Side-chain swaps in a minibinder for a DUF3788 family protein

The target is a DUF3788 family protein, or possibly one domain of it, from a Saprospiraceae bacterium. Its site spans several strands and their neighboring loops.

Target sequence: MSEEPVISVFQDKDQMPDAQGLKIQLEDTYAYWNNIHDFVLDHYPKAVELWSFFSKKYGWGYRLKDKRRAIIYLTPYSGYFVVTMLFGPRALASVYASDIDPWIKKTLEEGKQYPEGKVLRIPVKDATWLDSIKKLIAIKLAF

Starting minibinder, 64 residues: SESFYSEEGFGPMLEAFFEAIFEEFKRTGDKAKAREDYKDLLEDNPTPYVKYLYEKYLAELEAN

Predicted complex (target, then binder):
Amino acid sequence: MSEEPVISVFQDKDQMPDAQGLKIQLEDTYAYWNNIHDFVLDHYPKAVELWSFFSKKYGWGYRLKDKRRAIIYLTPYSGYFVVTMLFGPRALASVYASDIDPWIKKTLEEGKQYPEGKVLRIPVKDATWLDSIKKLIAIKLAF
Amino acid sequence: SESFYSEEGFGPMLEAFFEAIFEEFKRTGDKAKAREDYKDLLEDNPTPYVKYLYEKYLAELEAN
Repeated sequence: MSEEPVISVFQDKDQMPDAQGLKIQLEDTYAYWNNIHDFVLDHYPKAVELWSFFSKKYGWGYRLKDKRRAIIYLTPYSGYFVVTMLFGPRALASVYASDIDPWIKKTLEEGKQYPEGKVLRIPVKDATWLDSIKKLIAIKLAF
Repeated sequence: SESFYSEEGFGPMLEAFFEAIFEEFKRTGDKAKAREDYKDLLEDNPTPYVKYLYEKYLAELEAN
């Protein structure tokens, strides 16, 4: 089920991830993580970066946020990471009206409806979804 | 109800963790593990919203 949360490769509460550890674990995909990170900050410079330890079961997650909401979550795994985004009703309508890849629209349509909206998870193992993720970020920033 | 769902946009992310733990319990029957996992989430994220999720999901767990 595409809606289950990803368990972070960083599982030690006493060891908040740093750039060196992240680069080691993500390997070649570290460049994609930085590309997404830089895109958010270029388009929303007041975003706040935060590592959070969710529990010993789920480990450390990373997010870029403002006072109101998270823009994007990144969960590191060995050799790749997963982007998680929440879309409220207005942002969802904009996604459906856009020219984004049909797989994204179908995934959102079939996803679980939470009170605040729908959650989308995209594994980033190569460059396949980078442009789609950037379009989704731009859409989310408009709301 | 933004005060109910965390001001940082954590709400659905945290609720997804609680839901995943309950689904694992349904597959394994291991209630004690689920109870421990819920407790860990609250201990590491001691906010009013996570306390609400903890109480809600713990009650659901104990009813099954």

On the target, the strands contribute Ser52, Phe53, Arg63, Lys65, Tyr73, Thr84, Leu86 and Val119, among others. The loops add a stretch running from Phe54 to Tyr58, along with Lys13, Lys112, Tyr114 and Glu116. The binder meets this surface mainly with its opening loop and first two helices.

All structures and binding effects here are computed, not measured. Each mutant is built from, and compared with, the working design, meaning the best binder so far.

The first mutant has methionine in place of Phe17, lysine in place of Arg27 and lysine in place of Glu60, and its predicted engagement is comparable to the starting design's. In the first helix, Met17 keeps the contacts with the target's Phe54 and Tyr58, suggesting that a ring is optional here. Lys27 gives up a salt bridge to the target's Glu4, and position 60 has no lasting contact either way. The starting binder remains the working design.

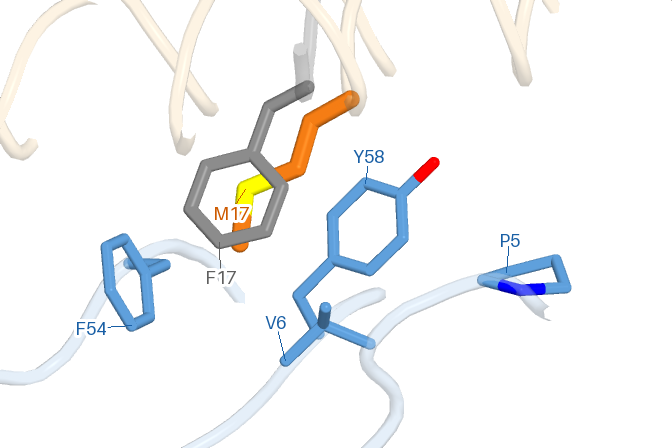
Methionine (orange) in place of Phe17 (gray), with the target's Pro5, Val6, Phe54 and Tyr58 (blue). Dashes in these pictures mark polar contacts in a single prediction; the text follows the consensus of the predictions, so the two can differ.

With tyrosine in place of Glu8 and glycine in place of Asp40, the binder is predicted to bind far less readily, and its placement becomes uncertain. The original acids form salt bridges with the target's Arg63 and Lys56, respectively. Removing both charges may explain the loss, and glycine can also loosen the second helix. Neither swap is kept.

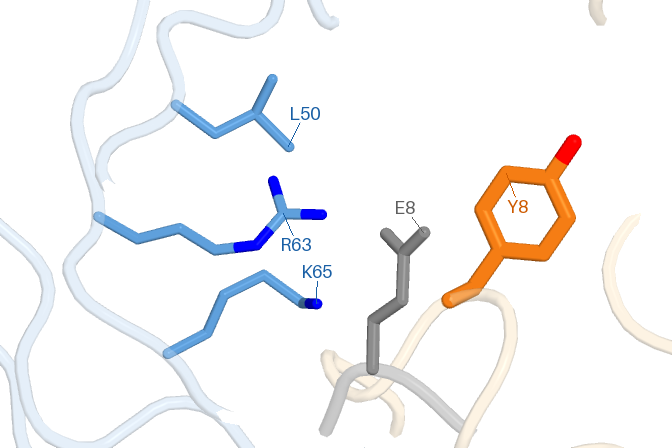
Tyrosine in place of Glu8, laid onto the earlier pose, with the target's Leu50, Arg63 and Lys65.

Asparagine in place of Phe10, together with leucine in place of Ala16, is predicted to be beneficial for binding. Both sit in the first helix. Asn10 still lies against the target's Phe54 and Arg63, but its amide adds hydrogen bonds to Ser52 and Arg63. Leu16 reaches the target's Tyr114 and Val119, a hydrophobic patch where alanine makes little contact. Either could account for the gain, and both enter the working design.

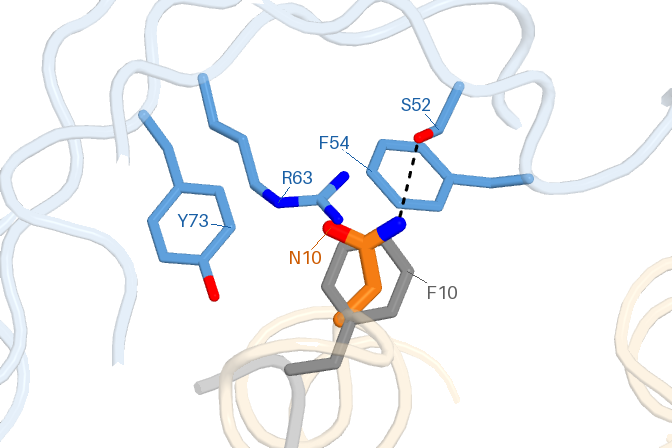
Asparagine in place of Phe10, with the target's Ser52, Phe54, Arg63 and Tyr73.

Putting aspartate in place of Glu19 and phenylalanine in place of Asn45 shifts predicted binding unfavorably. Asp19 retains the salt bridge to the target's Lys112 and adds a hydrogen bond to Tyr114. Phe45, in the loop after the second helix, touches the target's Phe54 but cannot reproduce asparagine's hydrogen bond to its backbone. That looks the likelier cost, and the pair is dropped.

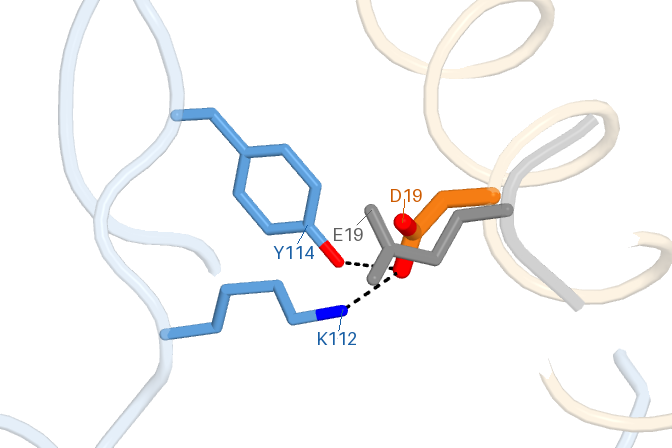
Aspartate in place of Glu19, with the target's Lys112 and Tyr114.

The mutant with leucine in place of Glu7 and tyrosine in place of Glu15 roughly keeps the predicted strength of the working design. Leu7 finds the target's Lys67, while Tyr15 rests on its Tyr114 and Pro115 and removes a negative charge near Glu116. Losing the contact between the binder's Leu14 and the target's Phe54 may offset this. The working design stands.

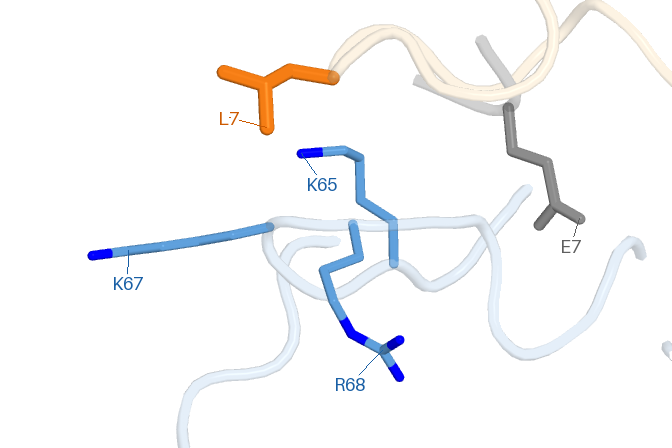
Leucine in place of Glu7, with the old binder laid onto the new pose beside the target's Lys65, Lys67 and Arg68.

The predicted effect of methionine in place of Glu15 and tyrosine in place of Asn45 is reduced engagement. Met15 stays against the target's Tyr114 and removes the nearby like charge. Tyr45, however, trades the hydrogen bond to the target's Phe54 backbone for simple contact, just as phenylalanine does. The repetition points toward position 45, though neither mutant isolates it. Both swaps are discarded.

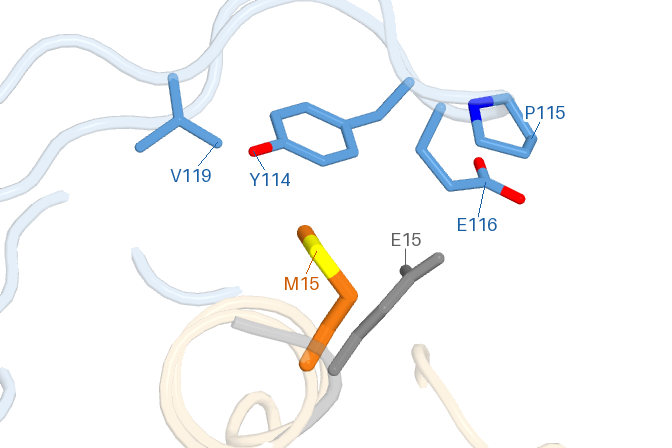
Methionine in place of Glu15, with the target's Tyr114, Pro115, Glu116 and Val119.

Given aspartate in place of Glu8, leucine in place of Glu15 and serine in place of Ala20, the binder is expected to bind more readily. Glu8 only skirts the target's basic residues in the working design, whereas Asp8 makes a backbone-mediated hydrogen bond with Arg63. Leu15 keeps contact with the target's Tyr114 without repelling Glu116, and Ser20 meets its Pro5 as alanine does. The credit cannot be divided, and all three carry forward.

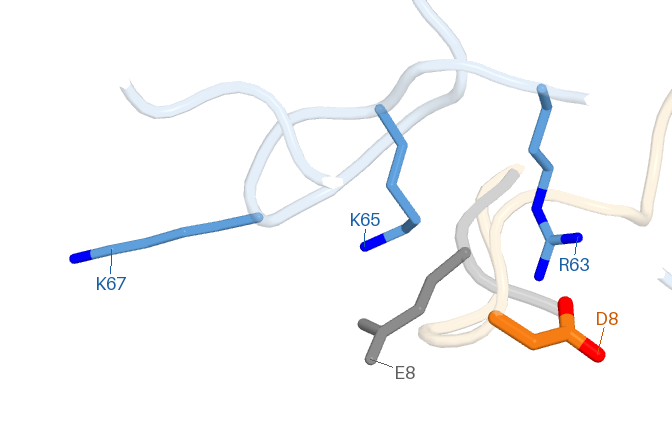
Aspartate in place of Glu8, with the target's Arg63, Lys65 and Lys67.

Glutamine in place of Phe17, with asparagine in place of Asp44, is predicted to be about neutral. Gln17 keeps the target's Phe54 and Tyr58 as neighbors and makes a backbone hydrogen bond with the latter. In the second helix, Asn44 turns a salt bridge with the target's Lys13 into a hydrogen bond, apparently an adequate substitute. Neither is adopted.

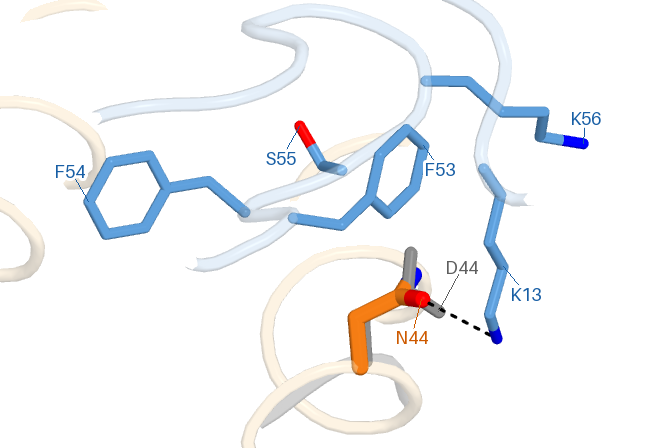
Asparagine in place of Asp44, with the target's Lys13, Phe53, Phe54, Ser55 and Lys56.

Combining glutamine in place of Phe17 with glutamate in place of Asp37 leaves predicted binding about where it is. Gln17 behaves as before, and Glu37 preserves the second helix's salt bridge to the target's Lys57. A flexible lysine can plausibly reach an acid of either length. The working design is unchanged.

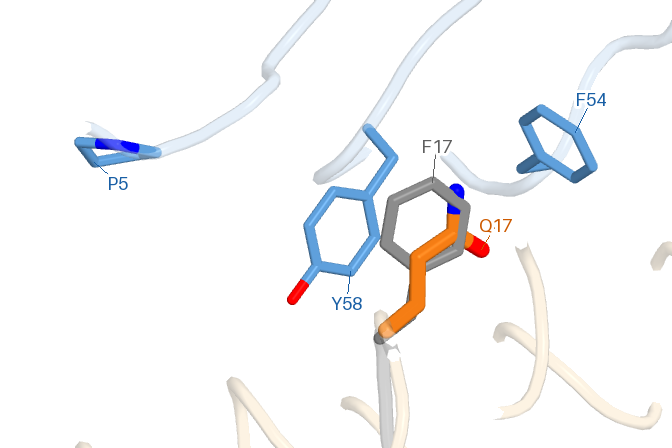
Glutamine in place of Phe17, with the target's Pro5, Phe54 and Tyr58.

The mutant with tryptophan in place of Asp8, asparagine in place of Ser20 and serine in place of Leu41 loses a great deal of predicted strength. Trp8 lets go of the target's Arg63 and finds no stable partner. Ser41 only grazes the target's Ser55, where leucine sits snugly. Asn20 gains a hydrogen bond to the target's Tyr58, but the first helix loses contacts with Phe54 and Tyr114. As with tyrosine, a bulky ring may suit position 8 poorly. All three are set aside.

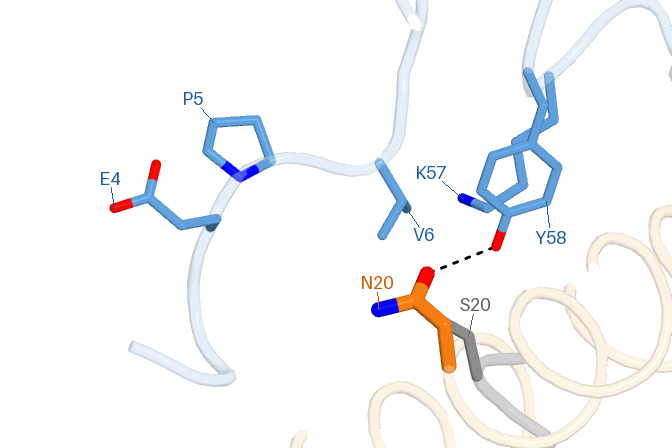
Asparagine in place of Ser20, with the target's Glu4, Pro5, Val6, Lys57 and Tyr58.

With asparagine in place of Ser6 and asparagine in place of Asp44, predicted engagement is comparable to the working design's. Asn6 adds a contact from the opening loop to the target's Arg69, and Asn44 again hydrogen-bonds to its Lys13. A polar partner for that lysine seems sufficient even without a charge. Neither swap is retained.

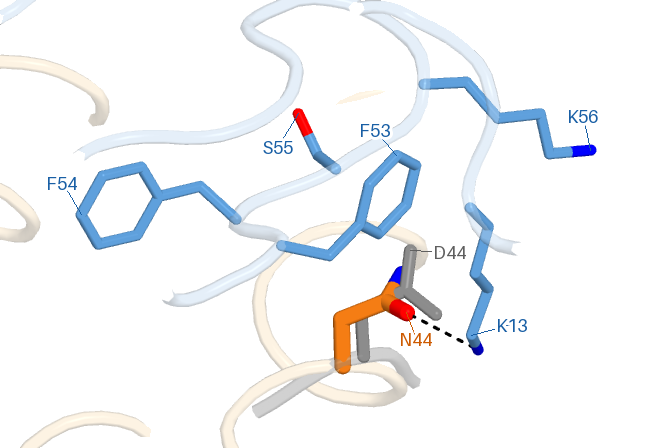
Asparagine in place of Asp44, with the target's Lys13 and Phe53 through Lys56.

Carrying tyrosine in place of Leu14 and lysine in place of Phe17, the binder is predicted to bind more readily. Tyr14 takes over leucine's contact with the target's Phe54. Lys17 lies along the target's Phe54 and Tyr58, probably using its hydrocarbon stem, and makes a backbone hydrogen bond with Tyr58. Glutamine does the same without a gain, so these contacts do not fully explain the result. The opening loop also picks up contacts with the target's Arg63, Arg68 and Glu116. This mutant becomes the working design.

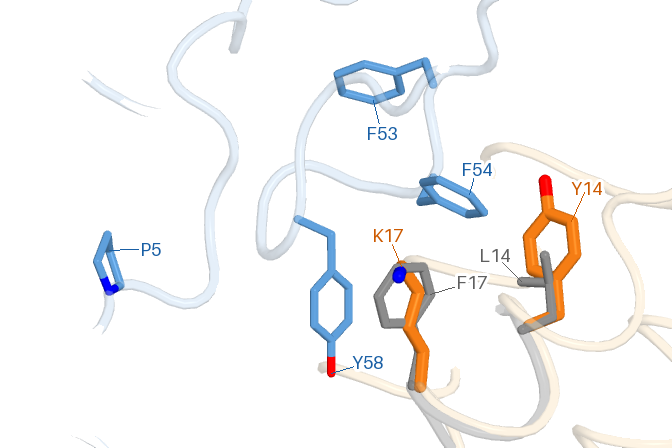
Tyrosine in place of Leu14 and lysine in place of Phe17, with the target's Pro5, Phe53, Phe54 and Tyr58.

Valine in place of Lys17, alongside tryptophan in place of Asp44, is predicted to be detrimental. Val17 still touches the target's Phe54 and Tyr58 but loses the backbone hydrogen bond. Trp44 covers more surface yet forfeits the salt bridge to the target's Lys13, and the binder's Asp40 loses its bridge to the target's Lys56. Added bulk seems a poor exchange for these polar links, and the pair is dropped.

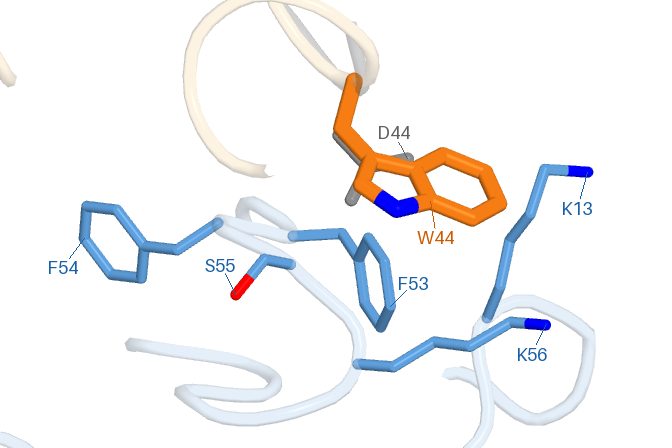
Tryptophan in place of Asp44, with the target's Lys13, Phe53, Phe54, Ser55 and Lys56.

Introducing tryptophan in place of Tyr5 and aspartate in place of Asn10 moves predicted binding unfavorably. Asp10 keeps the hydrogen bond to the target's Ser52 and gains a salt bridge to Arg63, but the binder's Asp8 loses its own bridge to that arginine, so the two acids may compete. Trp5 loses tyrosine's contact with the target's Arg68. The working design stays.

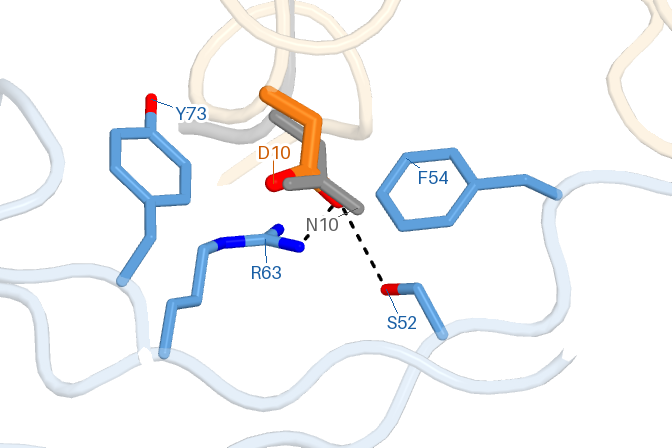
Aspartate in place of Asn10, with the target's Ser52, Phe54, Arg63 and Tyr73.

The mutant with threonine in place of Asn10 and glutamate in place of Asp37 loses predicted strength. Thr10 keeps contact with the target's Phe54 but no longer reaches Ser52 or Arg63. Glu37 holds its salt bridge to the target's Lys57 and appears harmless in the earlier pairing, which makes threonine the likelier cause. Neither goes forward.

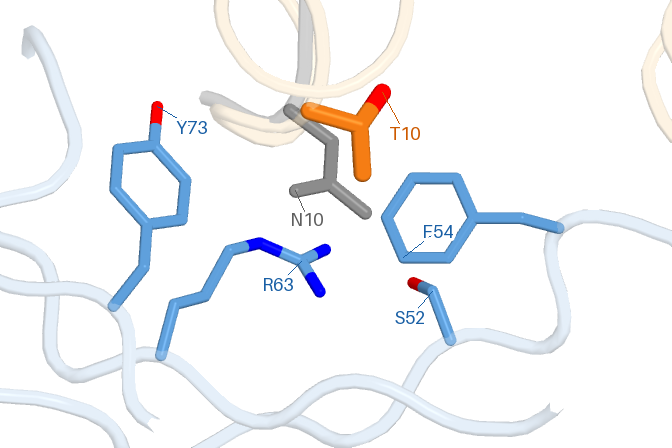
Threonine in place of Asn10, with the target's Ser52, Phe54, Arg63 and Tyr73.

The predicted effect of lysine in place of Gly9 and arginine in place of Asn10 is sharply reduced engagement. Neither newcomer holds on to the target. Gly9's backbone hydrogen bond with the target's Tyr73 disappears, as do all of Asn10's contacts. Two long, positive side chains near the target's Arg63 plausibly bring both crowding and repulsion. Both are discarded.

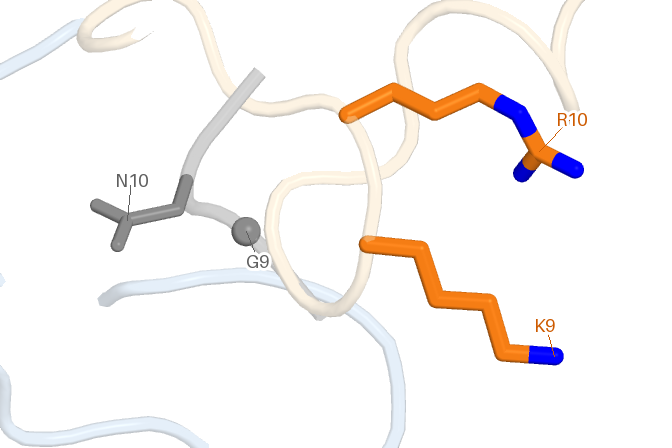
Lysine in place of Gly9 and arginine in place of Asn10, with the old binder laid onto the new pose and no target residue near enough to draw.

With lysine in place of Glu2 and isoleucine in place of Leu16, the binder is expected to bind much as before. Position 2 has little hold on the target in either form. Ile16 covers the target's Tyr114 and Val119 as leucine does, suggesting that this patch accepts either hydrophobic shape. The working design is kept.

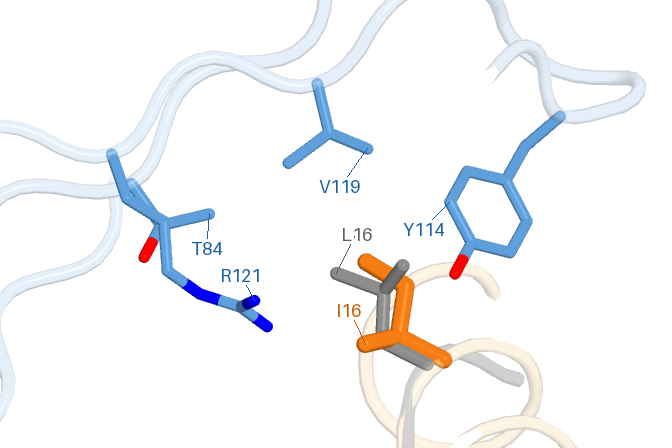
Isoleucine in place of Leu16, with the target's Thr84, Tyr114, Val119 and Arg121.

Glutamate in place of Met13, with leucine in place of Lys17, is predicted to be severely detrimental, leaving no reliable placement for the binder. Met13 nestles among the target's Phe54, Tyr73 and Thr84, where burying a charge would probably be costly. Leu17 may contribute too, since it replaces a residue that contacts the target's Phe54 and Tyr58. Neither is adopted.

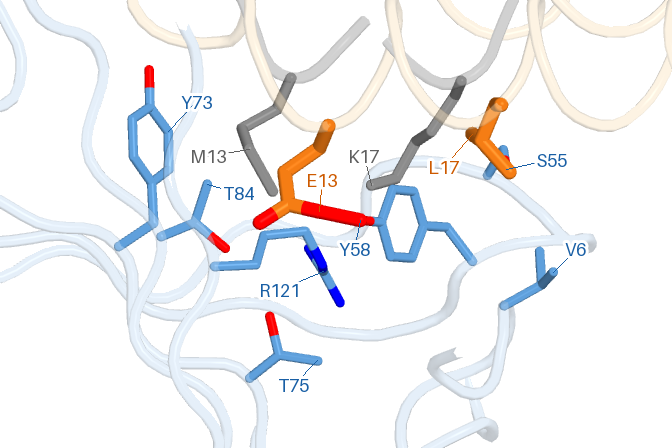
Glutamate in place of Met13 and leucine in place of Lys17, with target residues including Tyr58, Tyr73, Thr75 and Thr84.

The best design overall is therefore the one that introduces Tyr14 and Lys17, while inheriting Asp8, Asn10, Leu15, Leu16 and Ser20. Its predicted binding is far better than the starting design's, and its interface is modelled with confidence.

Final sequence: SESFYSEDGNGPMYLLKFESIFEEFKRTGDKAKAREDYKDLLEDNPTPYVKYLYEKYLAELEAN

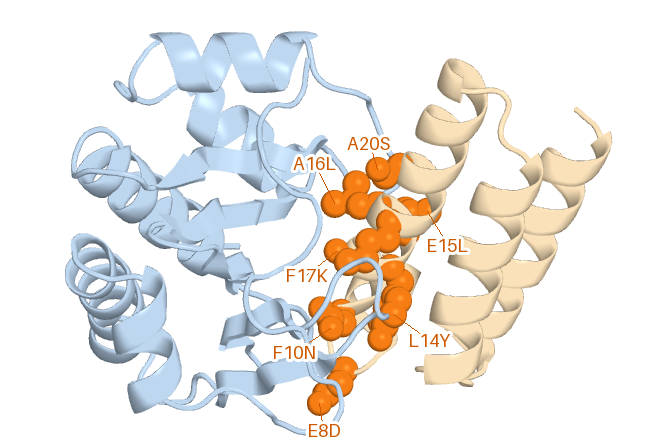
The whole final complex, with the target pale blue, the binder pale orange and the side chains that differ from the start as orange spheres.

For this target, the predictions favor a first helix that covers hydrophobic patches, flanked by acids that meet basic residues. The binder's Met13 fits against the target's Phe54, Tyr73 and Thr84, and leucine or isoleucine at binder position 16 covers Tyr114 and Val119. Binder positions 14 and 17 do best as tyrosine and lysine beside the target's Phe54, though 17 also tolerates phenylalanine, methionine and glutamine.

Near the target's Arg63, the favored arrangement is Asp8, Gly9 and Asn10, which also supplies hydrogen bonds to the target's Tyr73 and Ser52. Acids at binder positions 19, 37 and 40 pair with the target's Lys112, Lys57 and Lys56, respectively. Aspartate or asparagine at 44 serves its Lys13, and the binder's Asn45 bonds to the backbone around its Phe54.

The predictions argue against bulky rings at binder positions 8, 44 and 45, positive charges at 9 and 10, other replacements for Asn10, and an acid at 13. Each warning comes from swaps made in combination, so the blame on any single residue remains an inference.